Nanobody variants against the UPF0102 protein FJX46_14925

The nanobody covers a largely helical patch on FJX46_14925, a UPF0102 protein from Alphaproteobacteria. Tryptophan, leucine, valine and alanine side chains make much of this surface hydrophobic. Beside the helix lie a pair of arginines at the end of a strand and a proline-rich loop.

Target sequence: MNPRASAWRQGVLAEWLCLAWLAVKGYAILARRFRCPVGEIDIVARRGDTLVAVEVKARRDFDAAVSALTLRQRERILRAAEYFRLGLGARAPAGTRFDLMLVAPWRPPRHIENAWRAGE

Starting nanobody sequence: EVQLVESGGGLVQPGRSLTLSCAASGFTISGSALGWYRQAPGKQRELVAAIVSTLTEYADSVKGRFTISRDNAKNSIYLQMNSLRPEDTALYYCAIYAFSGRGGSYYLSRTYWGQGTQVTVSS

Modelled complex:
């Protein structure tokens, strides 16, 4: 075992925790670390008739993590979500939602639904 | 073959306690994401309590009254329900979320559900 000084690995444990947290809350996980020519999404999930693009921020201070979500990151996630929907075609959920999940060691994830909207 | 068997439900008076058990077979629960859920007549199924890794989550309506726990040696999940209220009346289910690894990645492969155990809180 070779833990880093923060006891937190390069987002792998954060991603696992977020996937499991979403699953217990009733989300269907469609993709992880989705990458495409126009952007990327940490977790793509579905809840009912809504596609949910989730950005994961692994920070020790939740307040700082919220403020770290840049306009550029929002735009890349938005473009990647549009790309993902094209791949689903007629199976695509009617709506799209953008969420933020904040994770830190030894603390439950904080899930912020509708953290931003397309065009904002 | 994975089976989940809930037990411990019944009819109790308000303010009393019950302990629900969920015995799993055909699946090792250590390291899994686990939950208790409930469904009252005419309502959607809702999360009551979950364990993910070493962390727990509770519905706001049960915080401070209910406690979820896991006994890996008995491969069982428990829900201690204290200070029961009529609003807690529901069919209670346990669930296990199985993640599979392939090529260094994890994904949710299956969710297993029990049959449920009825809890009725009435004076």
């Amino acid at each position: 075992m070779n833990p880093r000084a923060s006891a937190w690995r390069q987002g792998v444990l954060a991603e696992w925790l977020c996937l499991a947290w979403l699953a217990v809350k009733g989300y269907a996980i469609l993709a992880r670390r989705f990458r495409c020519p126009v952007g990327e999404i940490d977790i793509v999930a579905r809840r009912g008739d809504t596609l949910v693009a989730v950005e994961v921020k692994a920070r020790r201070d939740f307040d700082a993590a919220v403020s770290a979500l840049t306009l550029r990151q929002r735009e890349r996630i938005l473009r990647a979500a549009e790309y993902f929907r094209l791949g689903l075609g007629a199976r695509a959920p009617a709506g799209t939602r953008f969420d933020l999940m904040l994770v830190a060691p030894w603390r439950p994830p904080r899930h912020i639904e509708n953290a931003w909207r397309a065009g904002e | 073959e994975v089976q989940l068997v809930e037990s411990g439900g019944g009819l109790v008076q308000p303010g009393r306690s019950l302990t629900l058990s969920c015995a799993a077979s055909g699946f090792t629960i250590s390291g899994s994401a686990l939950g208790w859920y409930r469904q009252a007549p005419g309502k959607q199924r809702e999360l009551v309590a979950a364990i993910v890794s070493t962390l727990t989550e509770y519905a706001d309506s049960v915080k401070g009254r209910f406690t979820i726990s896991r006994d890996n040696a008995k491969n069982s999940i428990y829900l201690q329900m204290n200070s029961l209220r009529p609003e807690d009346t529901a069919l209670y289910y346990c669930a296990i979320y199985a993640f599979s690894g392939r090529g260094g990645s994890y994904y949710l492969s299956r969710t297993y559900w029990g049959q449920g155990t009825q809890v009725t809180v009435s004076s």

Residues are numbered sequentially along each chain, without an antibody numbering scheme. All structures and binding outcomes here come from a prediction model, and none has been measured.

In the starting design, the nanobody's CDR2 sits over target Leu17, Ala20, Trp21 and Val24, while CDR3 covers target Trp16, Leu19, Ala20, Ala23 and Val24. The binder's framework Tyr37 hydrogen-bonds to the backbone of target Val24, and the backbone of binder Tyr106 bonds to target Arg32. Each round makes one mutation in the baseline, meaning the best nanobody so far.

Round 1 makes Ser105→Lys in CDR3, and predicted binding is essentially unchanged. The serine only grazes target Arg32, and the lysine does the same. The longer, positively charged side chain finds no new partner, so the starting design remains the baseline.

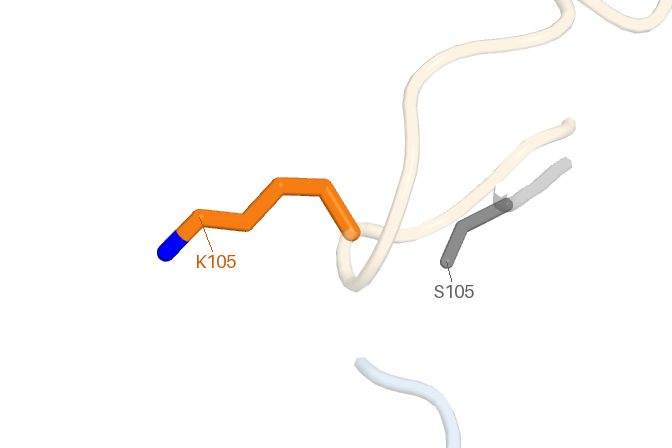
Ser105→Lys with the old binder laid onto the new pose, the old side chain gray and the new one orange; target residues, blue in close-ups, are too distant to appear here. The close-ups each come from a single predicted structure, whose polar contacts are dashed; some don't hold up in repeat predictions, and the text doesn't count them.

Round 2 tries Leu108→Trp in CDR3, and predicted binding is greatly reduced. The leucine makes only marginal contact with target Ala23. With tryptophan the model cannot place the nanobody reliably, leaving no new contacts to interpret. The large indole may simply lack room at this edge of the interface. Leu108 stays.

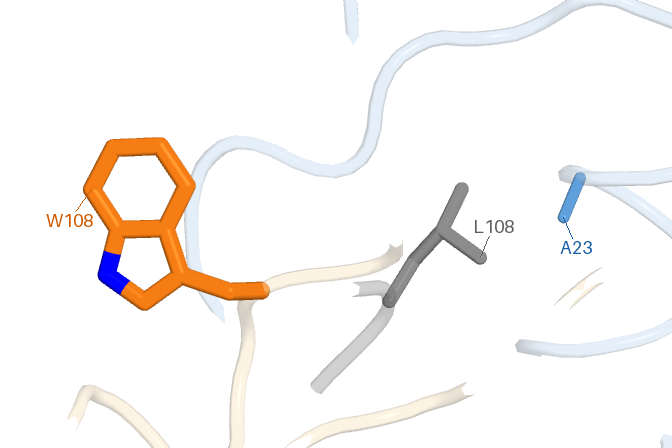
Leu108→Trp, shown with target Ala23.

In round 3, Phe99→Tyr in CDR3 makes the nanobody much less likely to bind, by the model. The phenylalanine rests against target Trp16, Leu19 and Ala20, whereas the tyrosine variant has no dependable pose. The two side chains differ only by a hydroxyl, which suggests that a polar tip is costly on this nonpolar stretch of helix. The mutation is dropped.

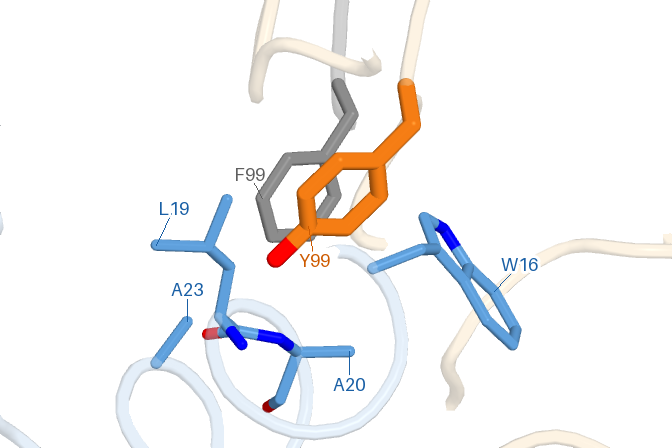
Phe99→Tyr beside target Trp16, Leu19, Ala20 and Ala23.

Round 4 moves to CDR2 with Val52→Leu, which sharply reduces predicted binding. The valine sits among target Leu17, Ala20, Trp21 and Val24, and the model settles on no clear arrangement for the leucine variant. Leucine is also hydrophobic, but it is longer and branches farther from the backbone, so shape is the likely problem. The baseline keeps valine.

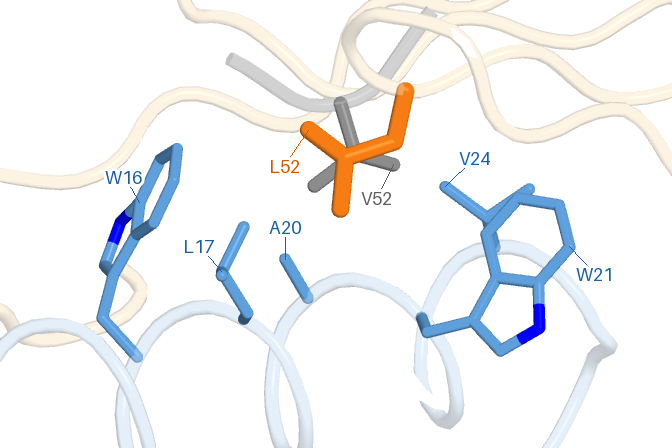
Val52→Leu with target Trp16, Leu17, Ala20, Trp21 and Val24.

Round 5 makes Val52→Ala at the same position, and predicted binding falls far below the baseline. Alanine lacks the methyl branches with which valine reaches the helix around target Ala20 and Trp21, and this complex is also too uncertain to read. Since both a larger and a smaller side chain fare badly, the site appears to need a close fit in size. Val52 is retained.

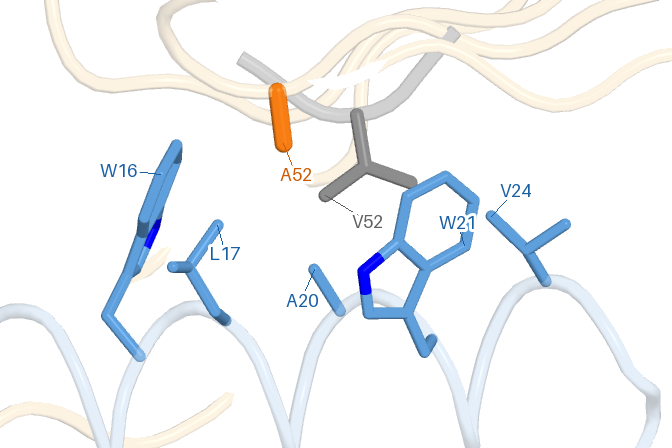
Val52→Ala with target Trp16, Leu17, Ala20, Trp21 and Val24.

Round 6 introduces Glu57→Asp in CDR2, and predicted binding is improved. Both acids lie against target Trp21, but the packing around them shifts. Binder Ala50 now reaches Trp21 while binder Leu55 leaves it, and binder Val52 loses contact with target Leu17 and Val24. Aspartate keeps the charge on a chain one methylene shorter, which may let CDR2 settle more comfortably around the tryptophan, although the mix of gains and losses does not establish a cause. Asp57 enters the baseline.

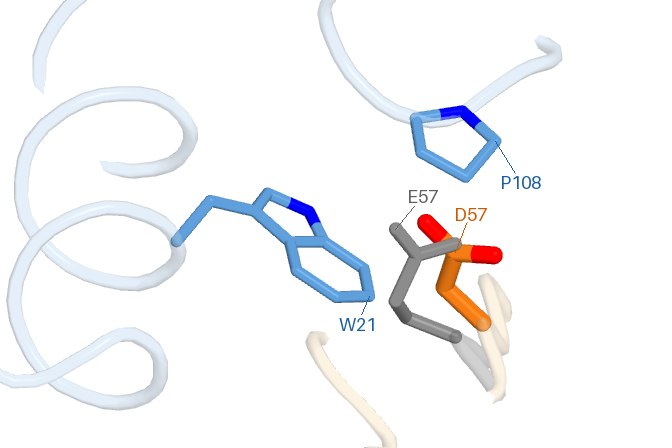
Glu57→Asp near target Trp21 and Pro108.

With Ala50→Phe in CDR2, round 7 yields a design that the model finds less likely to bind. The phenylalanine touches target Trp21 and Val24, just as the alanine does. Nearby, binder Val52 and Leu55 pick up target Leu17, and Leu55 also returns to Trp21. These added contacts bring no net benefit, perhaps because the bulky ring changes how CDR2 is seated on the helix. Ala50 stays.

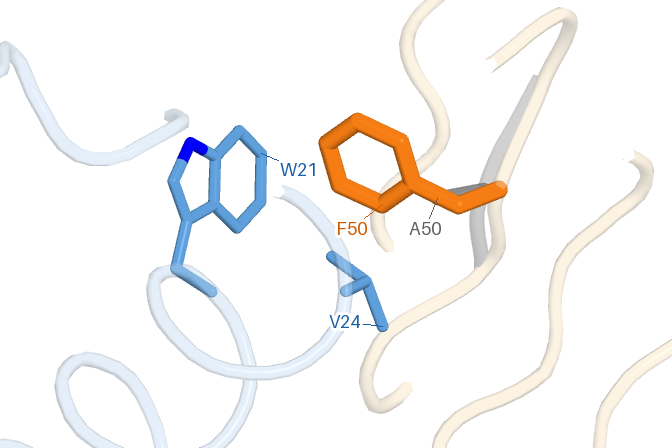
Ala50→Phe alongside target Trp21 and Val24.

Round 8 tests Gly104→Gln in CDR3, leaving predicted binding about the same. The glycine skims target Val12, Glu15 and Arg33. Glutamine makes firmer contact with Val12, and elsewhere binder Asp57 meets target Pro108. There seems to be room for a side chain here but little to gain from this one, and it is not carried forward.

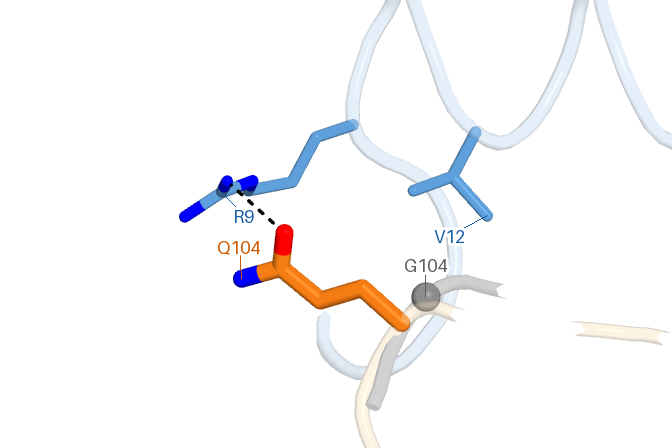
Gly104→Gln with target Arg9 and Val12.

In round 9 the mutation is Tyr97→Phe in CDR3, and the nanobody becomes more likely to bind, by the model. Either ring lies on target Ala23 and Val24, so the contacts alone do not explain the difference. Those small nonpolar side chains offer a hydroxyl no hydrogen bond, and removing it plausibly lowers the cost of taking the ring out of water. Phe97 joins Asp57 in the baseline.

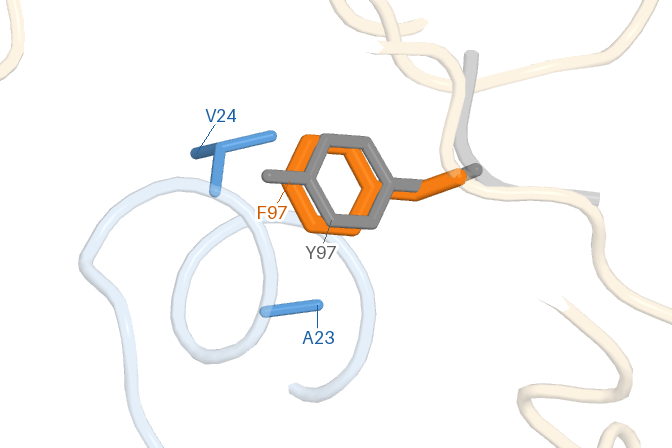
Tyr97→Phe next to target Ala23 and Val24.

Round 10 makes Asp57→Trp in CDR2, and predicted binding is reduced. The tryptophan keeps the contact with target Trp21, and binder Leu47 gains one with target Val24. An aromatic partner for Trp21 looks reasonable on paper, yet aspartate outranks both glutamate and tryptophan in their respective rounds. A preference for a short side chain would account for both results. Asp57 is kept.

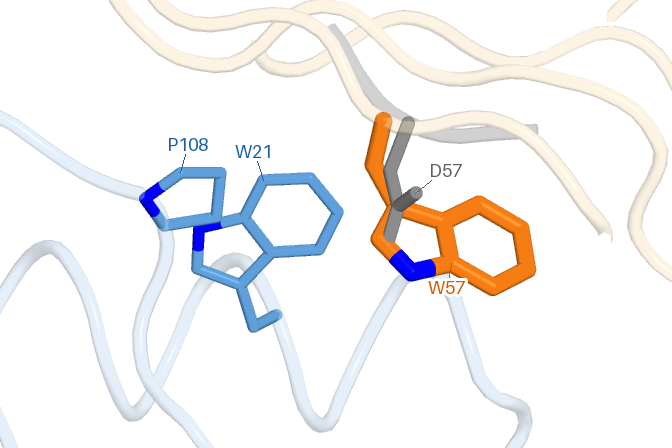
Asp57→Trp near target Trp21 and Pro108.

Round 11 brings Gly104→Tyr in CDR3, with no appreciable change in predicted binding. Where glycine only brushes target Val12 and Arg33, tyrosine leans on Val12 and uses its backbone to hydrogen-bond to target Arg32. Binder Tyr106 meanwhile loses its own contact with Val12, so one tyrosine may largely be standing in for the other. The baseline retains Gly104.

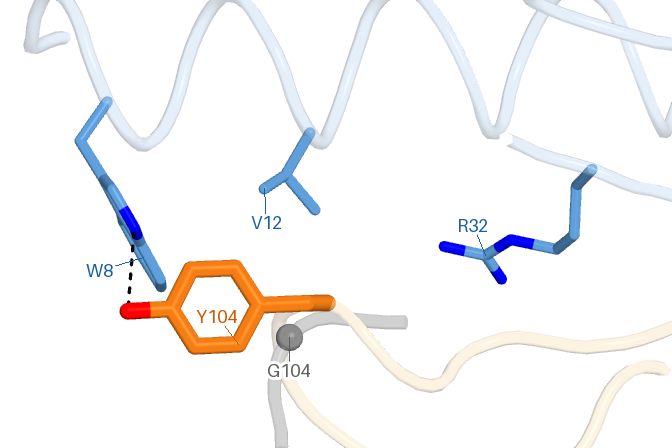
Gly104→Tyr with target Trp8, Val12 and Arg32.

Round 12 applies Phe99→Tyr to the baseline that now carries Asp57 and Phe97, and predicted binding is reduced. This time the pose can be read. Tyrosine keeps phenylalanine's contacts with target Trp16, Leu19 and Ala20 and adds a hydrogen bond to the Leu19 backbone. That bond apparently fails to repay the cost of accommodating the hydroxyl and stripping away its water. The loss is smaller than in round 3, but both backgrounds favor Phe99, which stays.

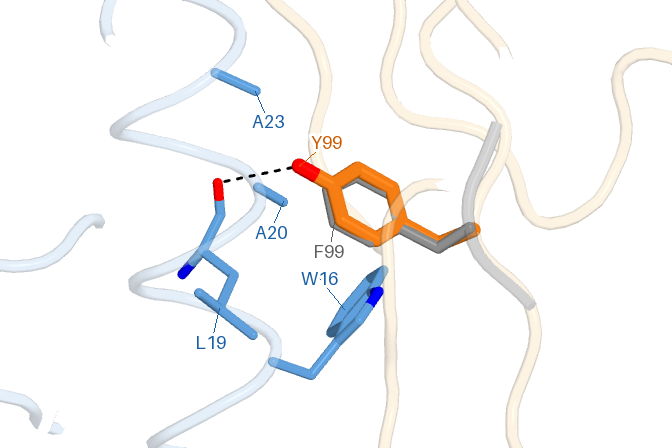
Phe99→Tyr in round 12, shown with target Trp16, Leu19, Ala20 and Ala23.

In round 13, Thr28→Ser in CDR1 leaves predicted binding effectively unchanged. Neither residue keeps up any contact with the target, so the lost methyl group probably has little bearing on the interface. The mutation is not adopted.

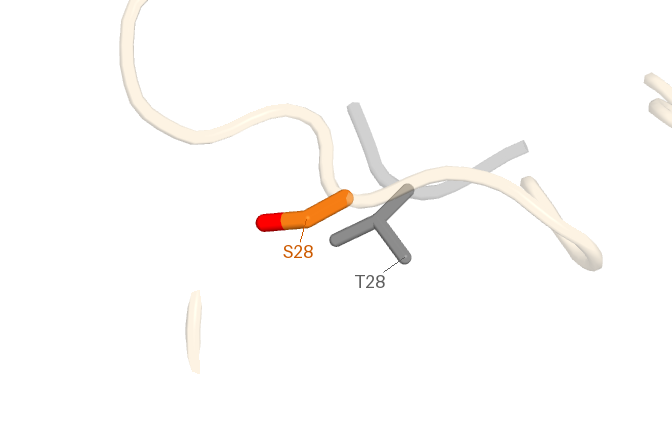
Thr28→Ser, with no target residue near enough to be drawn.

Round 14 puts Leu55→Pro into CDR2, and by the model this variant is less likely to bind. In the current baseline the leucine lies against the target loop at Trp106, Arg107 and Pro108. Proline touches the same residues, so no lost partner explains the result. Its ring restricts the backbone and has less reach than leucine, and either property could worsen the fit. Leu55 remains.

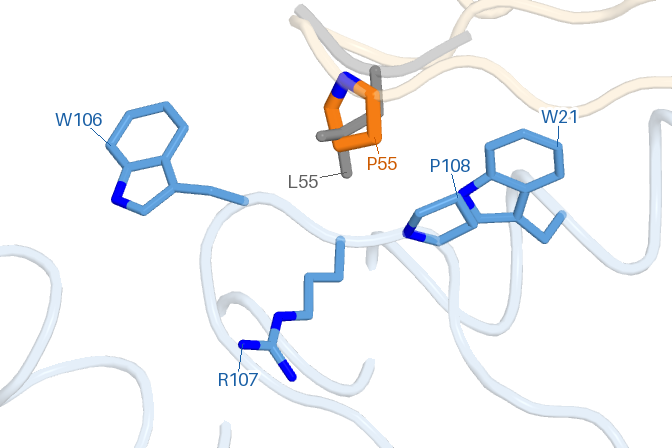
Leu55→Pro with target Trp21, Trp106, Arg107 and Pro108.

Round 15 tries Gly101→Phe in CDR3, which improves predicted binding. The glycine has no lasting contact with the target, whereas the phenylalanine lies against target Trp8 and Val12, toward the helix's N-terminal end. Binder Ser105 also gains a hydrogen bond to target Glu15. The ring probably helps by covering more hydrophobic surface, and replacing a flexible glycine may steady the loop as well. Phe101 is carried forward.

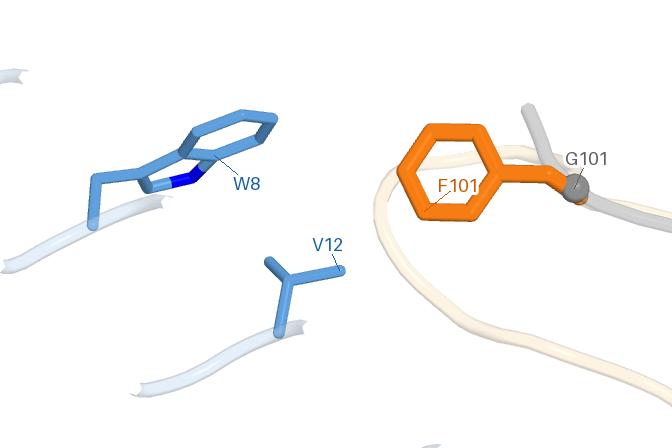
Gly101→Phe beside target Trp8 and Val12.

The best design overall combines Glu57→Asp, Tyr97→Phe and Gly101→Phe. Its predicted binding is greatly improved over the starting design, and the model is moderately confident of its interface.

Final nanobody sequence: EVQLVESGGGLVQPGRSLTLSCAASGFTISGSALGWYRQAPGKQRELVAAIVSTLTDYADSVKGRFTISRDNAKNSIYLQMNSLRPEDTALYYCAIFAFSFRGGSYYLSRTYWGQGTQVTVSS

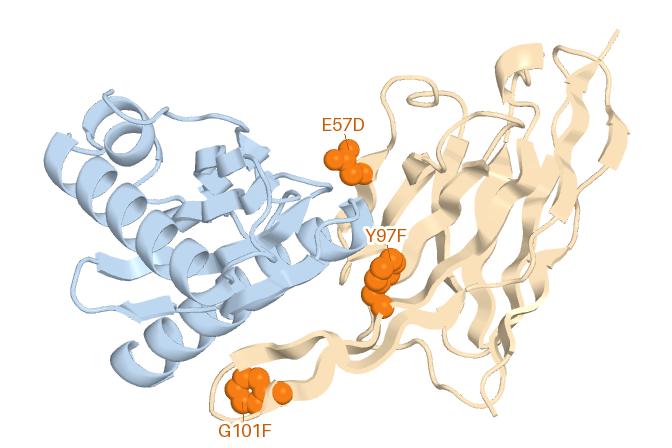
The whole final complex, with the target pale blue, the binder pale orange and the side chains that differ from the start as orange spheres.

For this target, the predictions favor a binder that lines the hydrophobic face of the helix with nonpolar rings. In CDR3, Phe101 covers target Trp8 and Val12, Phe99 covers Trp16, Leu19 and Ala20, and Phe97 covers Ala23 and Val24. Phenylalanine is preferred to tyrosine at both 97 and 99, even where the hydroxyl can form a hydrogen bond.

Around target Trp21, the predictions favor compact binder side chains: alanine at 50, valine at 52 and aspartate at 57, with Leu55 reaching the neighboring target loop. Hydrogen bonds border this core, from binder Tyr37 to the backbone of target Val24, from binder Ser105 to target Glu15, and from the backbones of binder Gly104 and Tyr106 to target Arg33 and Arg32, respectively. The mutations tried at binder positions 28, 104 and 105 make little difference, though 105 is tested only before its bond to Glu15 appears. The binder changes to avoid, by the model, are large aromatics at 50, 57 and 108, a larger or smaller residue in place of Val52, proline at 55, and a hydroxyl on the rings at 97 and 99.